# Nanobody substitutions against ribosomal protein L7ae

The target is 50S ribosomal protein L7ae from a Clostridiales bacterium.

Target sequence, possibly a single domain of the protein: MSRNEKIAAYLGFSVKSRKIVYGYESVIATGKRLYLVLCDNELAENSFKKVMRYAEIKQIPVRKMASLSDYFGGKAIKCVGLAEENLASAVVKELNKQSEVGTDE

Starting nanobody, numbered sequentially along the chain: EVQLVESGGGLVQAGGSLRLSCAASGFTSSNYQMYWYRQAPGKEREWVAAILSDGLTFYADSVKGRFTISRDNSKNTVYLQMNSLKPEDTAVYYCNVLIVLSGGRTEDYWGQGTQVTVSS

Modelled complex:
């Protein structure tokens, strides 16, 4: 199973279990405990800066990745927060295997 | 054609146990996830348990420690062992498969459901 297929499996679970928050505005406003924020590489820079500030304050890891919306049935989703700790750890592990999508900036 | 057939539902007294089965057929991908959902009368369908293609399992808080999901890959069958049943577990239980395709797209298929009734 490829890295992208594993990520799709984990994100699919997050959707079906409702352990996910959609959109940068909802991510920064949520009362839910988040364990990872994923941002599309094409998320607007101002939105990304707001996410990064929120994540720094809350001590939540953030990862950029390509084509995030492809994992959500073509909906224009450029930012999600994952609300399940083991799932978030699994996604980070897969992203770390390919430096192209895993930026620390 | 993808088919999911649930079985093992029935009437049981509170504190009892049931084992649900879901036999899946009609797809060849090994990259699939199996789920149990339930829907009580007048309520929205809710997720209960999941087993991912890599064997990771997850449970809703309301069933943790009482329910166990497992899989027999040789039979393409998923089980839900339900112990210490409570009247609030009464619902139609649905099997669901999420098939992960190349490029990260998914296909979603549902069974017809099996009734579980827990009497006090």
């Amino acid at each position: 199973m490829s890295r992208n297929e594993k990520i799709a499996a984990y994100l699919g679970f997050s959707v079906k279990s409702r352990k996910i928050v959609y959109g940068y505005e909802s991510v920064i406003a949520t009362g839910k405990r988040l364990y990872l924020v994923l941002c599309d590489n094409e998320l607007a820079e101002n939105s990304f800066k707001k996410v990064m500030r929120y994540a720094e304050i809350k001590q939540i890891p953030v990862r950029k990745m390509a084509s995030l919306s492809d994992y959500f049935g073509g909906k224009a989703i450029k930012c999600v927060g994952l609300a399940e700790e083991n799932l978030a750890s699994a996604v980070v592990k897969e992203l770390n295997k390919q430096s192209e999508v895993g930026t620390d900036e | 054609e993808v088919q999911l057939v649930e079985s093992g539902g029935g009437l049981v007294q509170a504190g009892g146990s049931l084992r649900l089965s879901c036999a899946a057929s009609g797809f060849t991908s090994s990259n699939y996830q199996m789920y149990w959902y339930r829907q009580a009368p007048g309520k929205e369908r809710e997720w209960v348990a999941a087993i991912l293609s890599d064997g990771l399992t997850f449970y809703a808080d309301s069933v943790k420690g009482r329910f166990t999901i497992s899989r027999d890959n040789s039979k393409n069958t998923v089980y839900l062992q339900m112990n210490s049943l409570k009247p609030e577990d009464t619902a139609v239980y649905y099997c669901n498969v999420l098939i992960v395709l190349s490029g990260g797209r998914t296909e979603d298929y549902w069974g017809q459901g099996t009734q579980v009734t827990v009497s006090s």

Every structure and effect described here is a prediction, and none rests on a binding measurement.

## Design 1: Leu101 to Val

Changing Leu101 to Val in the nanobody's CDR3 is predicted to be very harmful. The leucine only grazes the target's Glu5, yet with valine the complex cannot be modelled reliably. So light a contact does not explain the result, though a beta-branched side chain might alter the loop's shape. The starting sequence remains the parent.

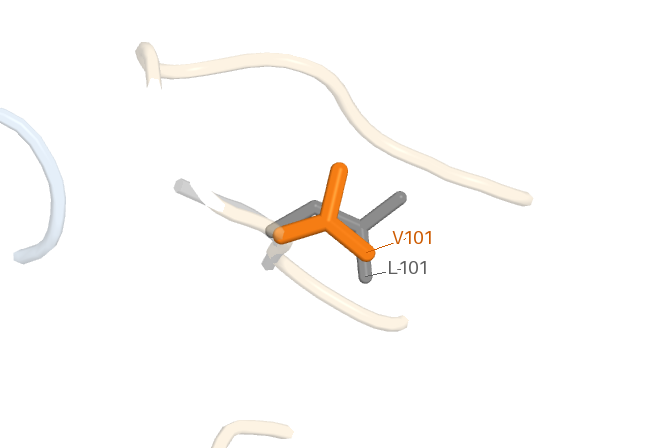
Leu101 to Val, with no target residue near enough to draw; close-ups show old side chains in gray, new ones in orange and target residues in blue. The close-ups each come from a single predicted structure, whose polar contacts are dashed; some don't hold up in repeat predictions, and the text doesn't count them.

## Design 2: Asn31 to Arg, Gln33 to Val, Leu52 to Met

For Asn31 to Arg and Gln33 to Val in CDR1, with Leu52 to Met in CDR2, the predicted effect is strongly negative. In the parent, Asn31 rests against target Met1, Gln33 lies on target Ala9 and hydrogen bonds to its backbone, and Leu52 meets target Tyr10 and Phe13. The variant has no dependable binding geometry. Valine cannot supply glutamine's hydrogen bond, but any of the substitutions could be responsible.

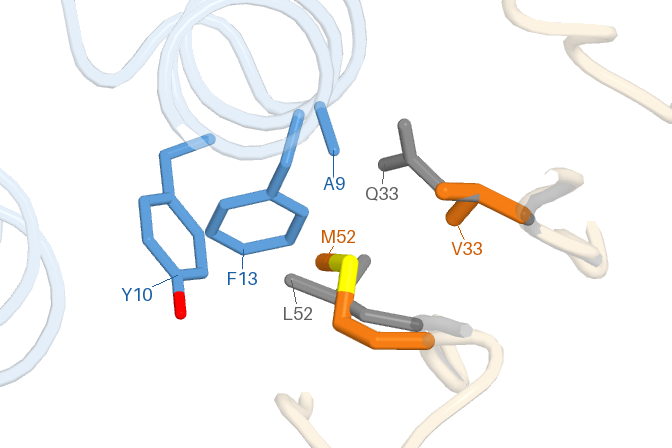
Leu52 to Met and Gln33 to Val, overlaid on the parent's pose beside target Ala9, Tyr10 and Phe13.

## Design 3: Asn96 to Ser

Asn96 to Ser, at the base of CDR3, is predicted to be helpful. Both side chains hydrogen bond to the target's Lys16, while elsewhere the binder's Ser53 loses its contact with target Met1. The smaller serine may accommodate the lysine more easily, although the contacts show no obvious gain. This design becomes the parent.

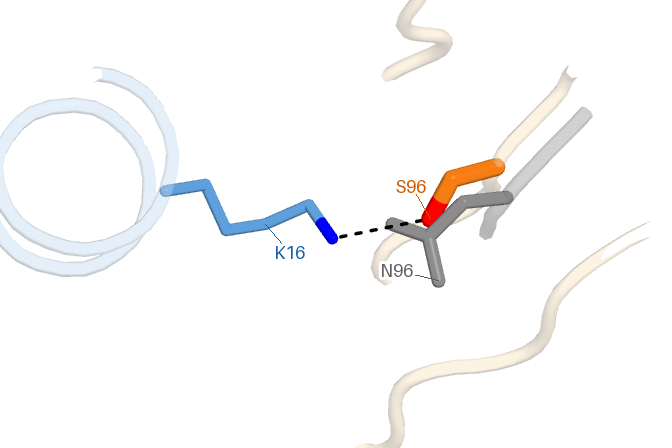
Asn96 to Ser next to target Lys16.

## Design 4: Leu56 to Glu

Leu56 to Glu in CDR2 is expected to hurt badly. Leucine sits at the edge of the interface, just brushing target Tyr10, and the glutamate version cannot be placed on the target with confidence. A charge may be unwelcome beside that aromatic ring, but the old contact says little about why the penalty is so large.

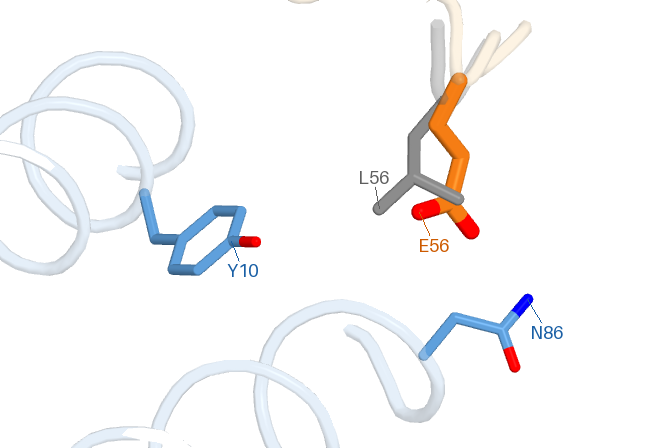
Leu56 to Glu, superimposed on the parent's pose near target Tyr10 and Asn86.

## Design 5: Val100 to Leu

The predicted effect of Val100 to Leu in CDR3 is negative. Valine lies against the target's Glu5 and Ala9, whereas leucine keeps only Ala9. Elsewhere, binder Ser53 regains target Met1 and binder Phe58 reaches target Asn86, without making up the difference. The longer side chain seems to fit less well in the loop as it stands, and the parent keeps valine.

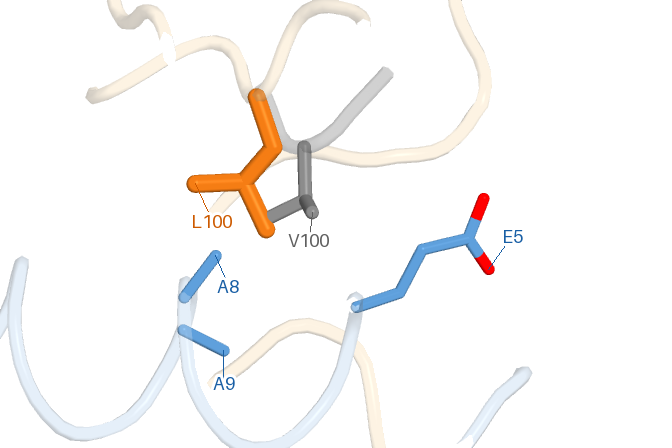
Val100 to Leu beside target Glu5, Ala8 and Ala9.

## Design 6: Val100 to Leu, Gly103 to Ser

Pairing Val100 to Leu with Gly103 to Ser, both in CDR3, is predicted to be very harmful. In the parent, Val100 contacts target Glu5 and Ala9, and the backbone of Gly103 hydrogen bonds to that same glutamate. Leucine alone still gave a credible complex, and adding serine leaves none. Glycine allows backbone angles that serine disfavors, which may matter in this version of the loop.

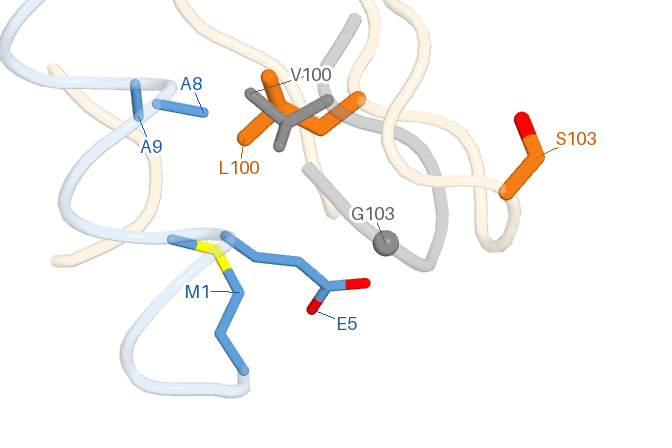
Val100 to Leu and Gly103 to Ser near target Met1, Glu5, Ala8 and Ala9.

## Design 7: Gln33 to Asn, Val100 to Leu, Leu101 to Tyr

Gln33 to Asn in CDR1, together with Val100 to Leu and Leu101 to Tyr in CDR3, has a large negative predicted effect. The original residues all face the target's first helix, around Glu5 and Ala9, and the variant finds no convincing position. Asparagine may be too short for glutamine's hydrogen bond to the backbone of target Ala9, but its share cannot be separated from the CDR3 changes.

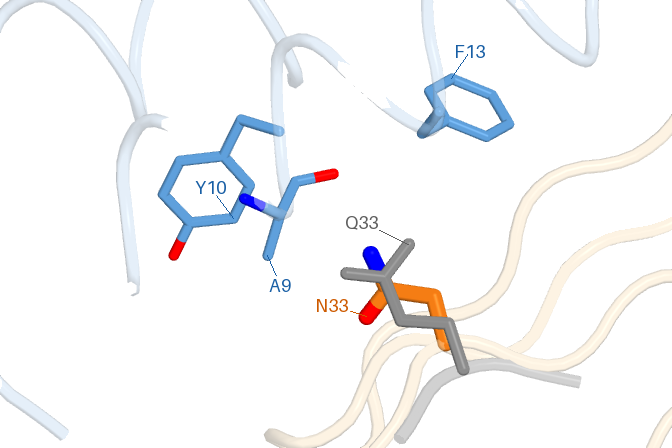
Gln33 to Asn, laid over the parent's pose with target Ala9, Tyr10 and Phe13.

## Design 8: Ser96 to Val, Leu101 to Ile

The CDR3 pair Ser96 to Val and Leu101 to Ile is expected to hurt greatly. No trustworthy complex emerges. Valine lacks the hydroxyl that bonds to target Lys16, and isoleucine puts a beta-branched residue at position 101, as design 1 did. Either could contribute.

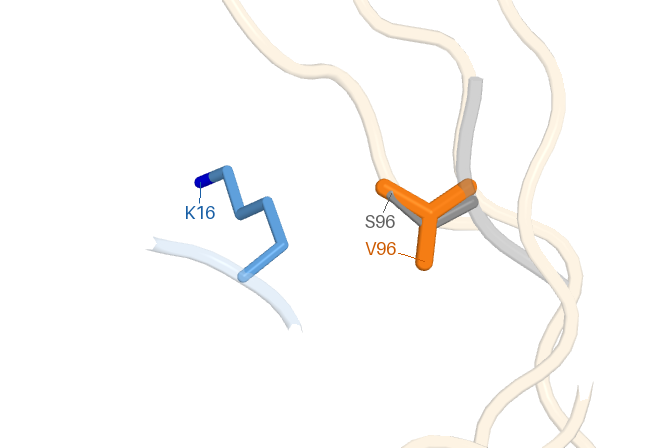
Ser96 to Val beside target Lys16.

## Design 9: Tyr35 to Pro, Ser96 to Arg

With Tyr35 to Pro in CDR1 and Ser96 to Arg in CDR3, the predicted effect is severely negative. The parent's Tyr35 hydrogen bonds to the backbone of target Phe13 and lies against both Phe13 and Lys16, while Ser96 bonds to that lysine. The variant's placement is uncertain. Proline removes the ring and could distort the beta strand, and arginine would bring a positive charge up to the lysine, so both are suspect.

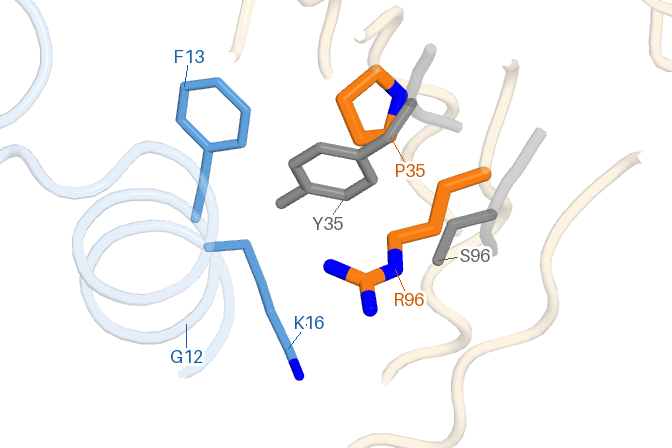
Tyr35 to Pro and Ser96 to Arg around target Gly12, Phe13 and Lys16.

## Design 10: Phe58 to His

Phe58 to His in CDR2 is predicted to be very harmful. Phenylalanine presses against the target's Phe13 and Glu84, and with histidine the model no longer settles on a binding mode. Histidine is aromatic too, but smaller and more polar, which suggests that this site needs a hydrophobic ring. The parent is still design 3.

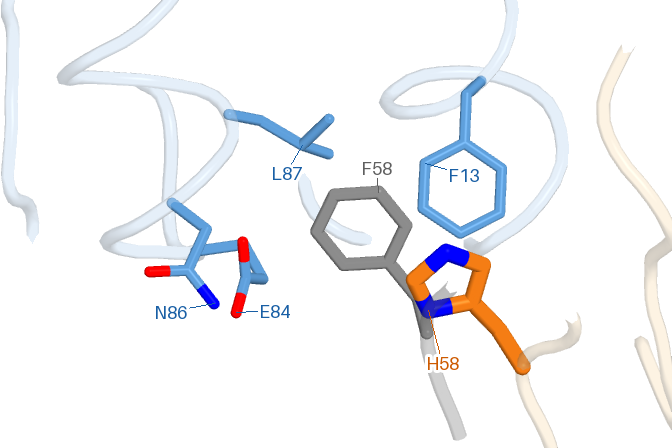
Phe58 to His among target Phe13, Glu84, Asn86 and Leu87.

## Design 11: Leu98 to Phe, Val100 to Leu, Ser102 to Pro

For Leu98 to Phe, Val100 to Leu and Ser102 to Pro, all in CDR3, the predicted effect is strongly positive. Phe98 keeps leucine's contacts with target Gly12 and Lys16 and adds Val15. Position 100 moves from target Glu5 and Ala9 to Leu11, Gly12 and Tyr71. Position 102 trades a faint contact with target Glu5 for one with Asp70, and binder Gly104 forms a backbone-to-backbone hydrogen bond with that aspartate.

Binder Ser53 and Phe58 also pick up target Met1 and Asn86, respectively. Against this, binder Gln33 loses its hydrogen bond to target Ala9, binder Glu44 its salt bridge to target Arg18, and binder Leu52 its contact with target Phe13.

CDR3 appears to have shifted onto a more hydrophobic patch, perhaps steadied by proline. Leu100 was unfavorable alone, so the gain seems to need one or both of its new neighbors. All three substitutions go into the new parent.

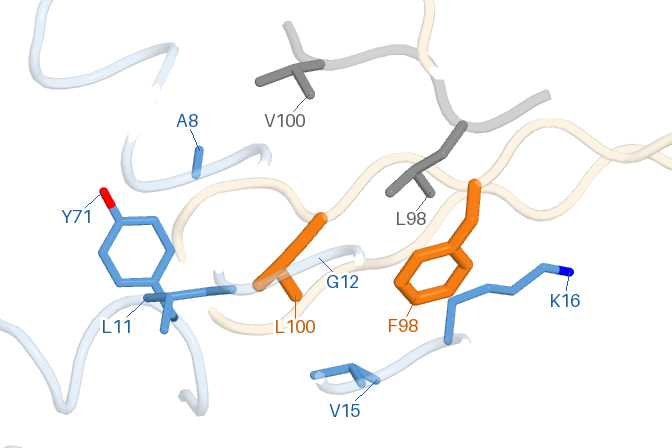
Val100 to Leu and Leu98 to Phe, with the old binder overlaid on the new pose, near target Ala8, Leu11, Gly12, Val15, Lys16 and Tyr71.

## Design 12: Ile99 to Val

Ile99 to Val in CDR3 is predicted to be harmless, with no real benefit. Neither residue stays in contact with the target, which probably explains the tolerance. Binder Trp47 gains a contact with target Lys19, and binder Pro102 one with target Tyr71, but the parent is unchanged.

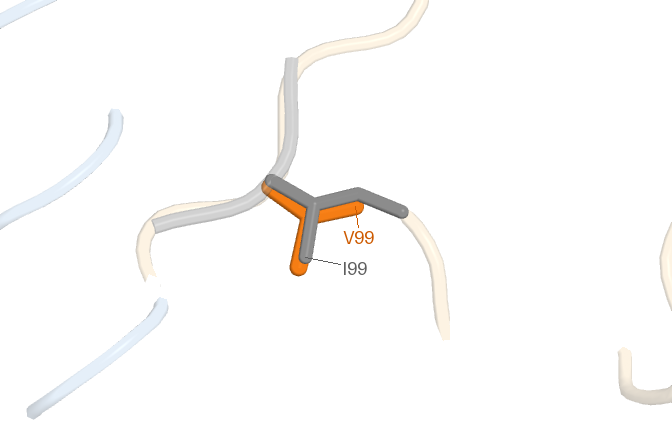
Ile99 to Val, with no target residue close enough to appear.

## Design 13: Tyr35 to Trp, Pro102 to Val

Tyr35 to Trp in CDR1 plus Pro102 to Val in CDR3 is expected to hurt considerably. The model gives no firm arrangement of the two proteins. Tryptophan is bulkier and lacks the hydroxyl that bonds to the backbone of target Phe13. Pro102 only skims target Asp70, but replacing it could loosen the loop. The two effects cannot be told apart.

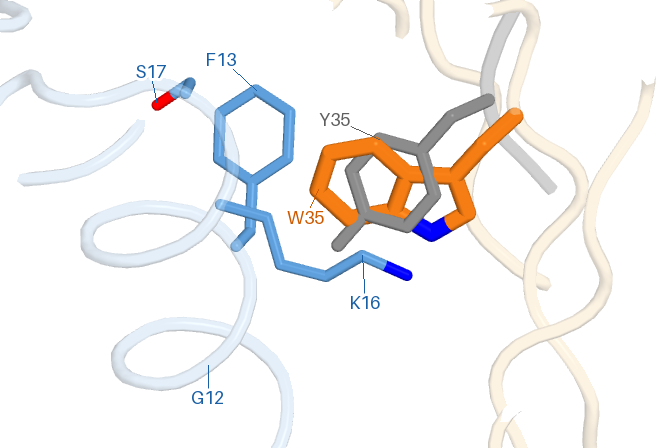
Tyr35 to Trp beside target Gly12, Phe13, Lys16 and Ser17.

## Design 14: Ser96 to Ile, Phe98 to Tyr, Leu100 to Asn

Ser96 to Ile, Phe98 to Tyr and Leu100 to Asn in CDR3 are together predicted to be very harmful. The variant lacks a reliable docked structure. Isoleucine cannot make serine's hydrogen bond to target Lys16, tyrosine adds a hydroxyl near target Gly12 and Val15, and asparagine puts an amide where leucine met target Leu11 and Tyr71. Each plausibly mismatches its surroundings, though none is tested separately.

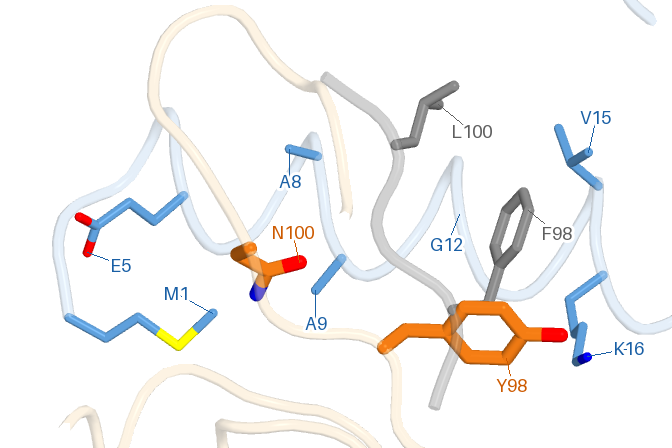
Leu100 to Asn and Phe98 to Tyr, superimposed on the parent's pose, with target residues including Ala8, Ala9, Gly12, Val15 and Lys16.

## Design 15: Leu101 to Ile, Asp108 to Ser

The predicted effect of Leu101 to Ile with Asp108 to Ser, both in CDR3, is heavily negative. In the parent, Leu101 lightly contacts target Tyr71 and Asp108 forms a salt bridge with target Lys16. The variant's binding mode is unresolved. Losing the charge pair is a reasonable explanation, but so is beta branching at 101, which also featured in designs 1 and 8.

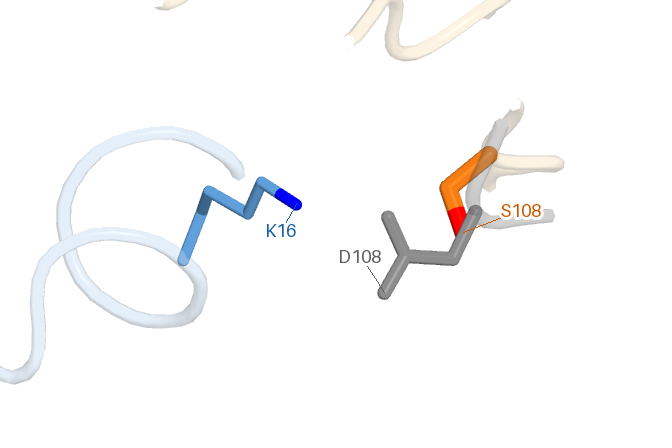
Asp108 to Ser, laid over the parent's pose next to target Lys16.

## Design 16: Phe58 to Gly

Phe58 to Gly in CDR2 is expected to hurt a great deal. The ring covers target Phe13, Glu84, Asn86 and Leu87, whereas glycine keeps only glancing contact with Phe13 and Glu84. Binder Ser53 and Leu56 also come away from target Met1 and Tyr10, and binder Ser96 loses its bond to target Lys16. Together with the histidine result, this suggests that the hydrophobic ring anchors the wider interface.

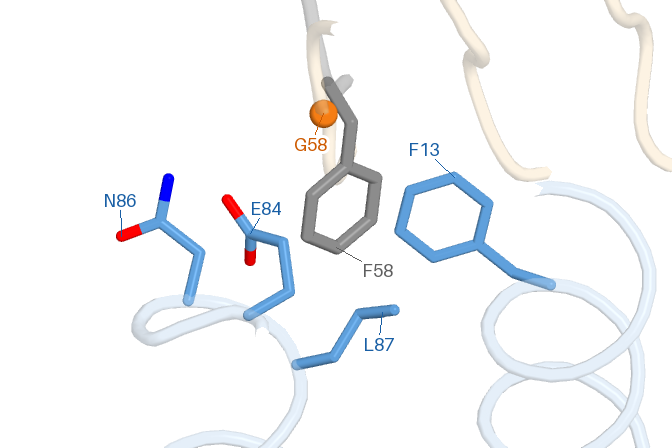
Phe58 to Gly with target Phe13, Glu84, Asn86 and Leu87.

## Design 17: Phe98 to Asp

Phe98 to Asp in CDR3 is predicted to be very harmful. Phenylalanine lies across target Gly12, Val15 and Lys16, and with aspartate no credible complex is found. An acid near a lysine can look attractive, but leucine and phenylalanine both work here, so nonpolar cover for the helix is probably what counts. Design 11 remains the parent.

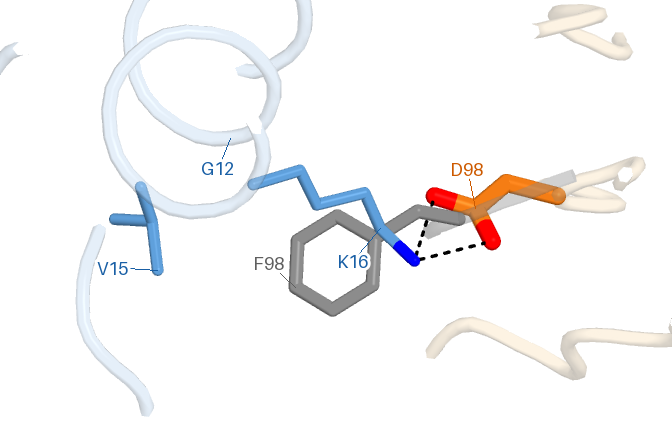
Phe98 to Asp against target Gly12, Val15 and Lys16.

## Design 18: Leu101 to Tyr, Gly103 to Ser

Leu101 to Tyr with Gly103 to Ser in CDR3 is expected to help. Tyr101 keeps a light contact with target Tyr71 and also brushes Ala8. Ser103 only grazes target Asp70, where glycine made a backbone hydrogen bond. Nearby, binder Leu100 gains target Ala8, and binder Pro102 gains target Asn4 and Glu5. Binder Ser53 leaves target Met1, binder Phe98 leaves target Val15, and the bond from binder Ser96 to target Lys16 disappears.

The benefit may come from the loop settling closer to the target's first helix, and neither substitution can take sole credit. Both appeared in unfavorable designs before Phe98 and Pro102 arrived, so context seems to matter. This design becomes the parent.

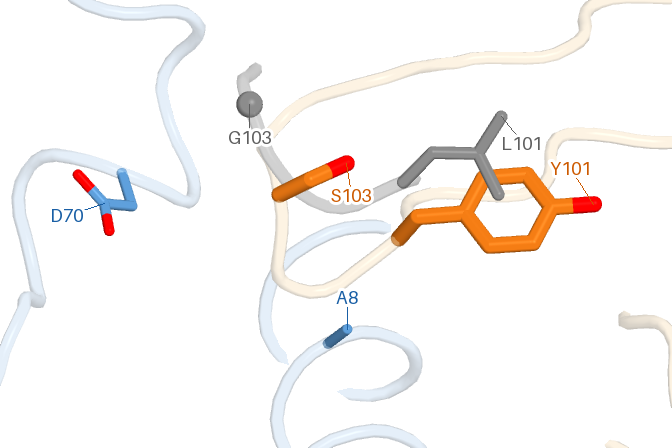
Gly103 to Ser and Leu101 to Tyr, with the old binder overlaid on the new pose, near target Ala8 and Asp70.

## Design 19: Leu52 to Tyr

Leu52 to Tyr in CDR2 has a large negative predicted effect. Tyrosine keeps leucine's contact with target Tyr10 and adds Ala9. However, binder Gln33 loses target Ala9, binder Tyr35 loses its hydrogen bond to the backbone of target Phe13, and binder Asp54 loses its bond to target Tyr10. The larger ring probably crowds its neighbors out of position, and the parent keeps leucine.

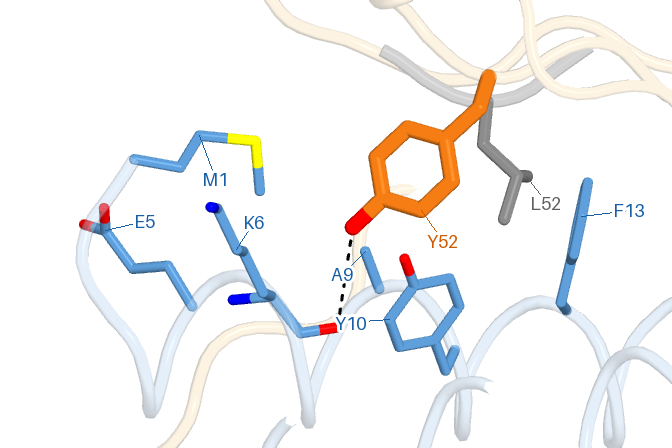
Leu52 to Tyr among target Met1, Glu5, Lys6, Ala9, Tyr10 and Phe13.

## What the predictions favor

Design 18 is the best overall, with a confidently modelled interface and a large predicted improvement over the start. It carries Asn96 to Ser, Leu98 to Phe, Val100 to Leu, Leu101 to Tyr, Ser102 to Pro and Gly103 to Ser.

Final sequence: EVQLVESGGGLVQAGGSLRLSCAASGFTSSNYQMYWYRQAPGKEREWVAAILSDGLTFYADSVKGRFTISRDNSKNTVYLQMNSLKPEDTAVYYCSVFILYPSGRTEDYWGQGTQVTVSS

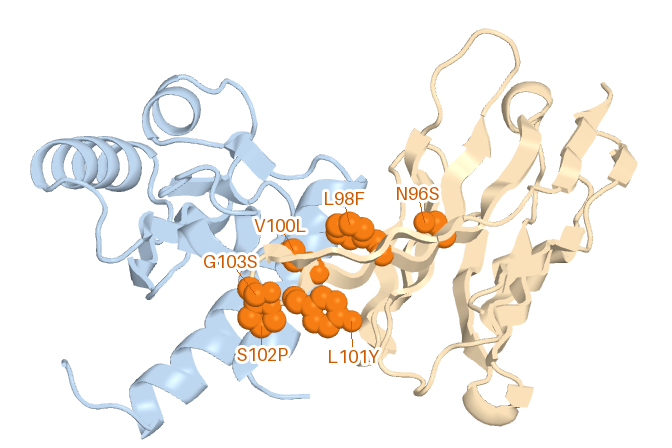
The final complex, with the target in pale blue, the binder in pale orange and side chains that differ from the start as orange spheres.

The predictions favor a binder built around the target's Phe13 and Lys16. Binder Tyr35, Trp47, Ala50 and Phe58 surround the phenylalanine, with a hydrophobic ring at 58 especially well supported. The lysine is met by binder Tyr35, Tyr37 and Phe98 and by the negative charge of Asp108, while both tyrosines hydrogen bond to the target's backbone. A small polar serine is preferred at binder position 96, although its hydrogen bond is absent from the final model. At target Tyr10, the binder does well with a medium-sized leucine at 52 and a hydrogen-bonding aspartate at 54.

In CDR3, the predictions favor nonpolar side chains, Phe98, Leu100 and Pro102, along the target's first helix from Asn4 to Lys16 and toward Tyr71. Binder Gly104 adds a backbone hydrogen bond to target Asp70. These residues, with Tyr101 and Ser103, are best treated as a set, since several fared poorly in other combinations.

On the binder, the single substitutions argue against acids at 56 or 98, a smaller or more polar residue at 58, a bulky ring at 52 and valine at 101. Replacing Tyr35 or Asp108 also looks risky, though those changes were only tried alongside others.